Student: How does a nanobody grip a surface where greasy helix side chains lie beside exposed strand backbone and charged residues? The target is a putative ribonuclease H-like domain-containing protein from Rosa.

Target sequence: MGIWSIWKNKNSMLWDNTSRPAADLFLSAMTWLDEFKKAQASSEINRSQGIERWQPAQGSLVKINVDGAFLPSLNHGGLGGIVQDSNGQFMGALDHSVPHISSAKQAELLAIRVGLDLLQQLHLDRAIVETDCLTVVQDIAYKNAALTEFGSIIDDILMLLRSMPEVQIKYAPWSCNKVAHRLASIGSESHKNETWLTHSPSCIADVLLYDCNLLNH

Starting nanobody: QVQLVESGGGLVQAGGSLKVSCAASGRTFIELSMAWFRQAPGKEREFVSGINPYGDTRYADSVKGRFTISRDNTKNTVSLQMDSLKPEDTAVYYCAAVDALSGGPSSEDYYEYWGQGTQVTVSS

Folding the sequences together gives this model.
Amino acid sequence: MGIWSIWKNKNSMLWDNTSRPAADLFLSAMTWLDEFKKAQASSEINRSQGIERWQPAQGSLVKINVDGAFLPSLNHGGLGGIVQDSNGQFMGALDHSVPHISSAKQAELLAIRVGLDLLQQLHLDRAIVETDCLTVVQDIAYKNAALTEFGSIIDDILMLLRSMPEVQIKYAPWSCNKVAHRLASIGSESHKNETWLTHSPSCIADVLLYDCNLLNH
Amino acid sequence: QVQLVESGGGLVQAGGSLKVSCAASGRTFIELSMAWFRQAPGKEREFVSGINPYGDTRYADSVKGRFTISRDNTKNTVSLQMDSLKPEDTAVYYCAAVDALSGGPSSEDYYEYWGQGTQVTVSS
């Protein structure tokens, strides 16, 4: 199994131990999910051990989930973003096609930037931005634009965050980011940029309904 | 999950100093953003100070220059050194935590885990 480090700073290490998200994936991803389905009677007791589901932000906070997809053979990607209120209700979404990109990290950074743009367009200044790329969160938090290949994107993100000082970027495991992943995948294949501000796209309606029903039960 | 236990509260004279500490139990302390909030009788709980895993700190204007937040990752503790205490600093002090954030937000809505509080009383 992979060993991860989540410690990093100038005088000590941040490291992702087996990466807590990666450790959850390594420990249980394919095999645990299969065995979990078979063990029906105890599944409620497990509380989805190591498999987290999306949760709305607390209080009056809004959550935006973002994801970047990268197709290495095509140097092409997609960006996904979905905004939900504290009840899981739709507030906005995007899927964008991105040509001429060189890595998954670049796609993830672009997804954060376009997600912040969407928050600004929606006039939402108290929100949590969730990404499943821990490295990107760390690069933004360290403000190390000069030390990364994509420093200009990080500078843009830092400027947007300065204009929205209560907006926070947070890591979330992949299992909590599925709508954004689906949107990014669609964007990578569509060759279009789509944004929804009033009603949700049909391609995510099932997941949105599921999220709302879990919260209401 | 994360459990937070505050300690170090007490009675102190105005102009004095006091240090409160918060012990976190759980596997994820080094990945937590931590904060101190306080609540005086009859008032709403207010932000005092915060620290994230990357070393960024934030202070409320009312305590800036007098209070110092620090963390000790080997002991899984966050501490608040309170100097030049005033009677208006009298409150229950609460430790709060959430998975690492890029900054230090002042709204309690961002914080998921809370301690039970420790009383700080500053006599005139």

Tutor: It has to cover nonpolar surface while finding partners for the polar groups it buries. Every structure and outcome here is a computed prediction, not a measurement. Numbering runs sequentially along each chain rather than following an antibody scheme.

Student: What happens with E31D in CDR1 and Y110F in CDR3?

Tutor: The predicted effect is strongly negative. Binder Glu31 starts with no stable contact, whereas Tyr110 rests against target Leu61, Ile128 and Gln168 and hydrogen-bonds to the Glu166 backbone. The variant cannot be placed reliably, and this pair alone cannot show which edit is responsible.

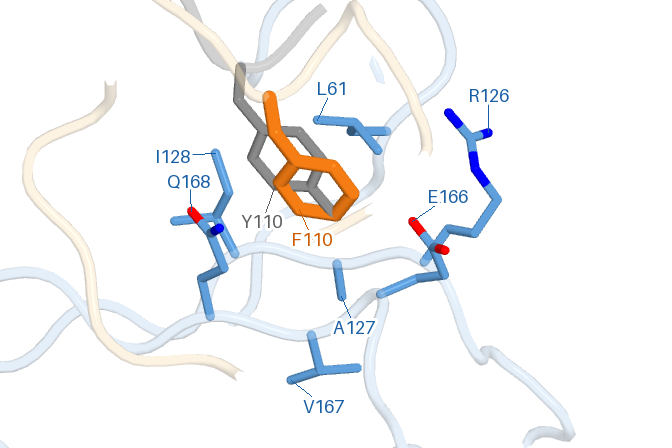
Y110F is shown near target Leu61, Glu166 and Gln168, with the old side chain gray, the new one orange and target residues blue. Here and below, any dashes link polar atoms that lie close in one sampled model; some don't hold up in repeat predictions, and the text doesn't count them.

Student: And Y110F alone?

Tutor: Again the predicted effect is strongly negative, with no dependable binding arrangement. Phenylalanine lacks only the hydroxyl, which suggests that the starting interface relies on its bond to the target's Glu166 backbone.

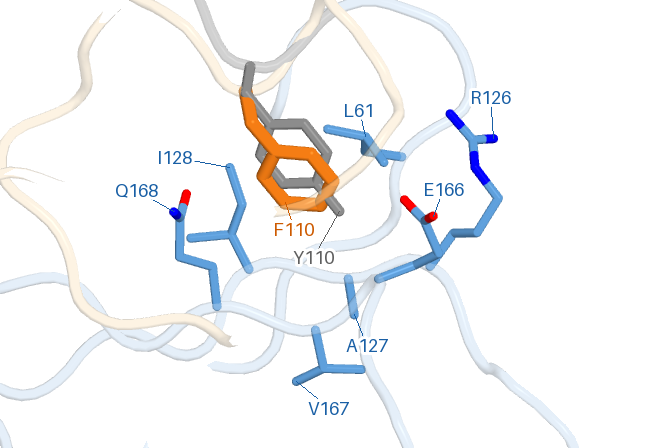
Y110F is shown with target Leu61, Ile128 and Glu166.

Student: What about R58Y in CDR2 with A100W in CDR3?

Tutor: That pair has a negative predicted effect. Binder Arg58 forms a salt bridge with target Glu166, and binder Ala100 grazes target Ile169 and Lys170. Lost charge or added bulk could be the cause, but the variant's placement is too uncertain to tell.

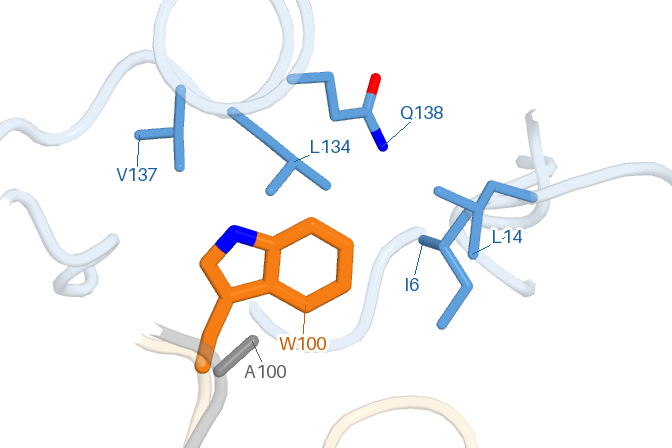
A100W is overlaid on the earlier design's pose, near target Leu134, Val137 and Gln138.

Student: How do Y54E and D56E in CDR2 fare?

Tutor: Their predicted effect is sharply negative. Binder Tyr54 lies against target Gln138, Ala141 and Tyr142, while binder Asp56 only brushes target Lys143. No convincing complex emerges afterward. Trading a ring for a carboxylate probably suits this partly nonpolar helix face poorly, though neither edit is isolated.

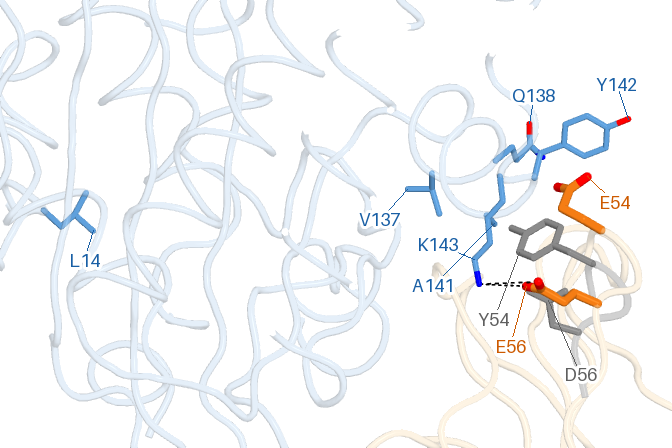
Y54E and D56E are shown with target Gln138, Ala141, Tyr142 and Lys143.

Student: What comes of F29Y in CDR1 with P53I in CDR2?

Tutor: The predicted effect is strongly positive, making this the current lead. Neither original residue keeps a stable contact. Now binder Tyr29 meets target Leu134 and Tyr171, its backbone bonding to Gln138, and binder Ile53 covers target Ala141.

The nanobody also shifts. Its Ile30 settles onto target Val137, Gln138 and Ala141, while its Tyr54 leaves target Tyr142 and its Leu101 leaves target Gln168 and Lys170. Broader nonpolar coverage of the helix may explain the gain, which belongs to the edits jointly.

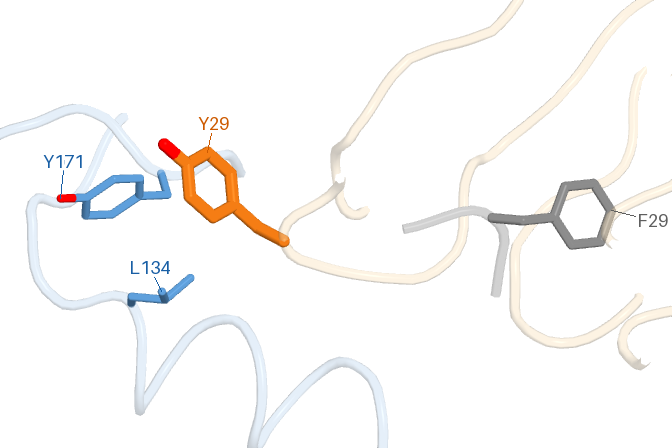
F29Y is shown beside target Leu134 and Tyr171, with the old binder overlaid on the new pose.

Student: On that lead, what do S102L and E112Y in CDR3 do?

Tutor: They have a large negative predicted effect. Binder Ser102 hydrogen-bonds to target Gln168, and binder Glu112 pairs with target Lys170. Leucine has no hydroxyl and tyrosine no negative charge, so either loss might explain why the variant finds no reliable position.

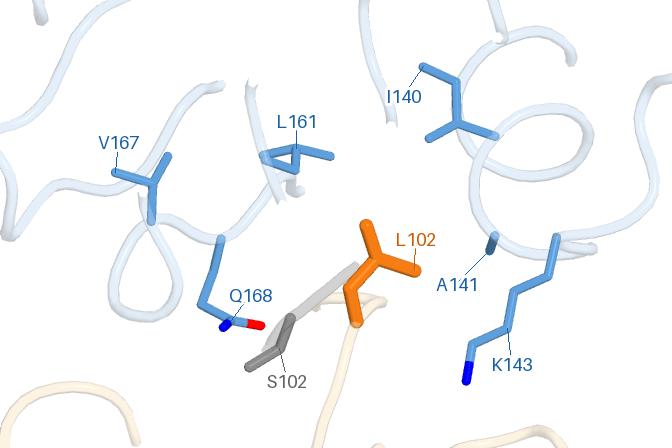
S102L is shown near target Leu161, Val167 and Gln168.

Student: What does Y110F do on the current lead?

Tutor: Here the predicted effect is positive, and the edit is kept. Binder Tyr110's bonds to the backbone of target Ala127 and Glu166 disappear, but Phe110 still touches target Leu61, Ile128, Glu166 and Gln168, and adds Arg126. Binder Arg58 also reaches target Pro165.

The same edit is damaging in the starting design. Perhaps, with CDR1 engaged and the nanobody repositioned, ring packing suffices and the hydroxyl is no longer worth the cost of shedding its water.

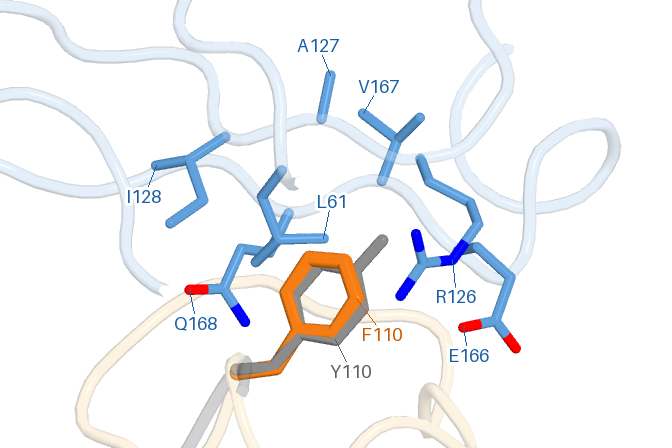
Y110F is shown among target Leu61, Arg126, Ile128 and Gln168.

Student: How about S102Y with D109G, both in CDR3?

Tutor: The effect is predicted to be strongly negative. Binder Ser102 only skims target Val167 and Gln168 in this lead, whereas Tyr102 contacts target Leu161 and makes a backbone bond to Gln168. However, binder Gly109 keeps little of Asp109's packing against target Gln58 and Leu61. Binder Tyr54, Asp56 and Arg58 also lose their respective contacts with target Leu158, Arg162 and Pro165. Those losses appear to outweigh the local gain.

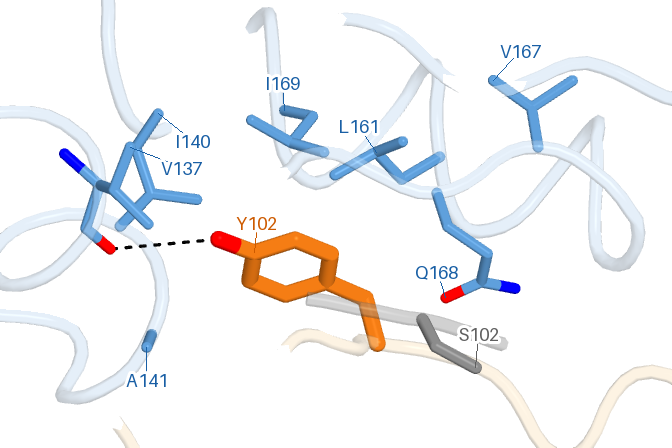
S102Y is shown with target Leu161, Val167 and Gln168.

Student: And Y29W with I30P in CDR1?

Tutor: A strongly negative effect is predicted. Binder Tyr29 engages target Leu134, Gln138 and Tyr171, and binder Ile30 spans target Val137, Gln138, Ala141 and Tyr142. Their replacements merely graze Tyr142, and binder Glu31 loses its backbone bond to it. A larger ring or proline's restricted backbone could be dislodging the loop.

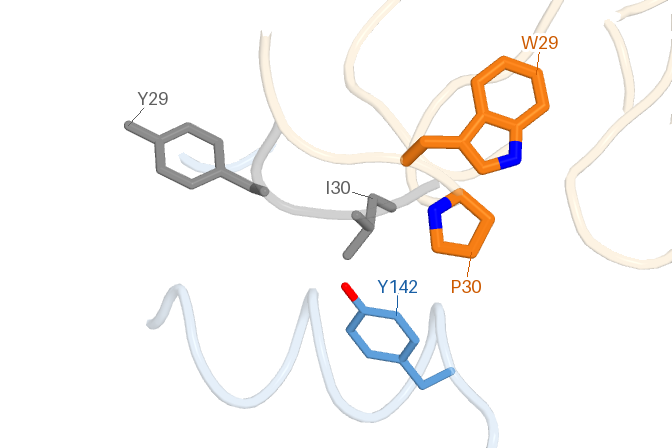
I30P and Y29W are shown near target Tyr142, with the old binder overlaid on the new pose.

Student: What does Y54F change?

Tutor: The predicted effect is about neutral, so the current lead keeps tyrosine. Binder Phe54 retains packing against target Ala141 and Leu158, but gives up the Lys143 contact and the bonds to the backbone of Ile140 and Ala141. The ring seems to matter more than its hydroxyl.

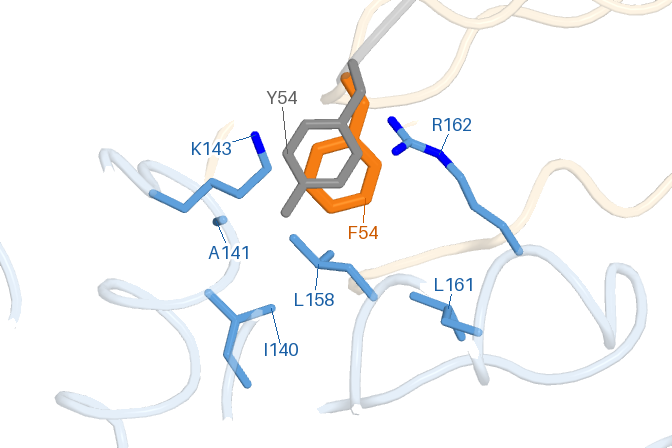
Y54F is shown with target Ile140, Ala141, Lys143 and Leu158.

Student: What follows from I30L and I53D?

Tutor: Their predicted effect is heavily negative. Binder Leu30 holds target Val137 and Gln138 but lets go of Ala141 and Tyr142. Binder Asp53 scarcely reaches target Ala141, which isoleucine covered. The binder also loses Glu31's bond to target Tyr142, along with Tyr54's bond to target Ile140 and packing against Ala141. Altered branching, or a charge beside nonpolar surface, may spoil the fit.

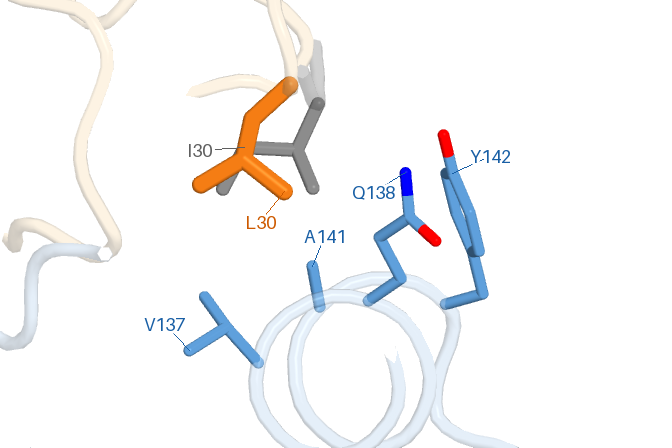
I30L is shown beside target Val137, Gln138, Ala141 and Tyr142.

Student: What about Y54S with D56A?

Tutor: This trial's predicted effect is also strongly negative. Binder Tyr54's contacts with target Ile140, Ala141, Lys143 and Leu158 vanish, as does binder Asp56's salt bridge to target Arg162. Neither small replacement holds a contact, probably for lack of reach. Other binder contacts with target Pro165 and Glu166 go too, and a new bridge from binder Asp109 to target Arg126 does not compensate.

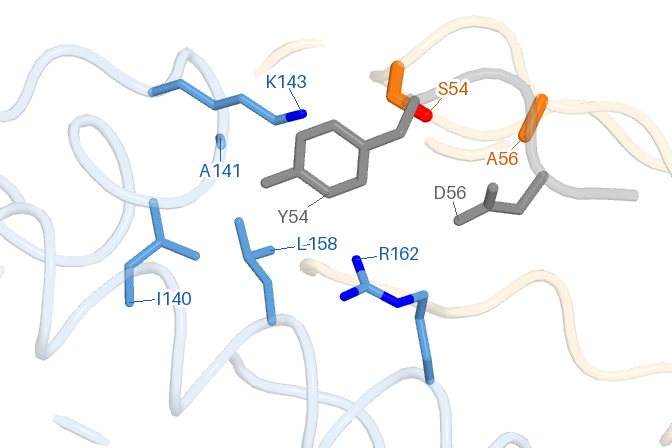
Y54S and D56A are shown with target Ala141, Leu158 and Arg162.

Student: How do Y54W in CDR2 and G103P in CDR3 turn out?

Tutor: The predicted effect is positive, and both join the current lead. Binder Trp54 keeps the backbone bond to target Ala141 and packing against Ala141 and Leu158, trading Ile140 and Lys143 for Leu161. Binder Gly103 only brushed target Pro165 and Val167, whereas Pro103 sits against target Leu161 and Pro165.

Binder Ile53 gains target Tyr142, binder Ser102 bonds to target Gln168, and binder Asp109 bridges to target Arg126. Meanwhile, binder Asp56 and Arg58 lose their salt bridges, and Arg58 leaves target Pro165. Covering the greasy patch around target Leu161 plausibly repays those losses, though neither edit can be credited alone.

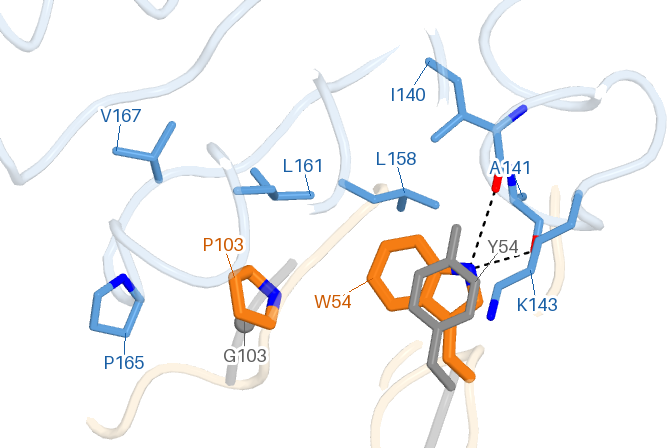
Y54W and G103P are shown with target Ala141, Leu158, Leu161 and Pro165.

Student: And S102N with P103L in CDR3?

Tutor: The predicted effect is essentially neutral, and the current lead stays. Binder Asn102 touches and bonds to target Gln168 as serine does. Binder Leu103 keeps target Pro165 and exchanges Leu161 for Arg162. Among other shifts, binder Arg58 regains its bridge to target Glu166 while binder Asp109 loses its bridge to target Arg126. The exchanges seem to balance.

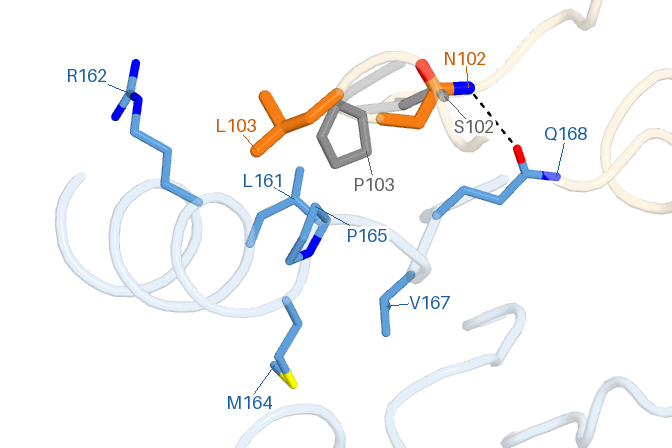
P103L and S102N are shown near target Leu161, Arg162, Pro165 and Gln168.

Student: Which design is best overall?

Tutor: The one carrying F29Y, P53I, Y54W, G103P and Y110F. It is predicted to be far better than the start, with a confidently modelled interface.

Its sequence: QVQLVESGGGLVQAGGSLKVSCAASGRTYIELSMAWFRQAPGKEREFVSGINIWGDTRYADSVKGRFTISRDNTKNTVSLQMDSLKPEDTAVYYCAAVDALSPGPSSEDFYEYWGQGTQVTVSS

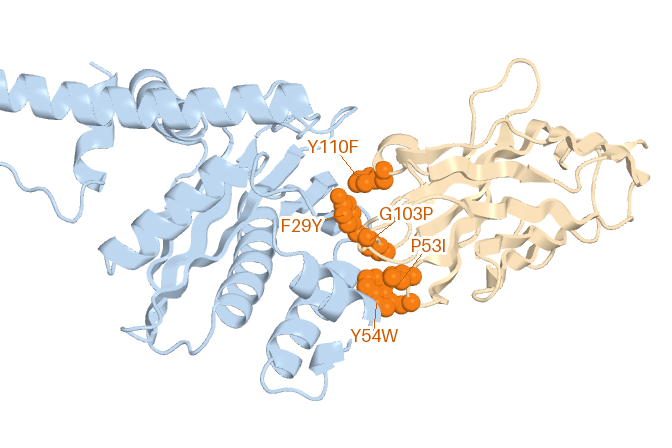
The whole final complex is shown with the target pale blue, the binder pale orange and side chains that differ from the start as orange spheres.

Student: So what does this target want from a binder?

Tutor: The predictions favor nonpolar coverage of its helices: binder Tyr29 against target Leu134 and nearby Tyr171, and binder Ile30 and Ile53 around target Ala141. They favor an aromatic ring at binder position 54, best seen as tryptophan paired with Pro103, both reaching target Leu161.

Along the strands, the favored design pairs binder Leu101's backbone with target Ile169, puts a small polar residue at binder position 102 beside target Gln168, and sets binder Glu112 against target Lys170. Binder Asp109 and a ring at 110 cover target Leu61, with phenylalanine preferred only after the edits at binder positions 29 and 53.

The predictions disfavor variants that put acids at binder positions 53 or 54, shrink 54 or 109, replace Ile30 with leucine or proline, or add large side chains at 100 or 102. Those warnings come from paired edits, so each is tentative for the individual residue.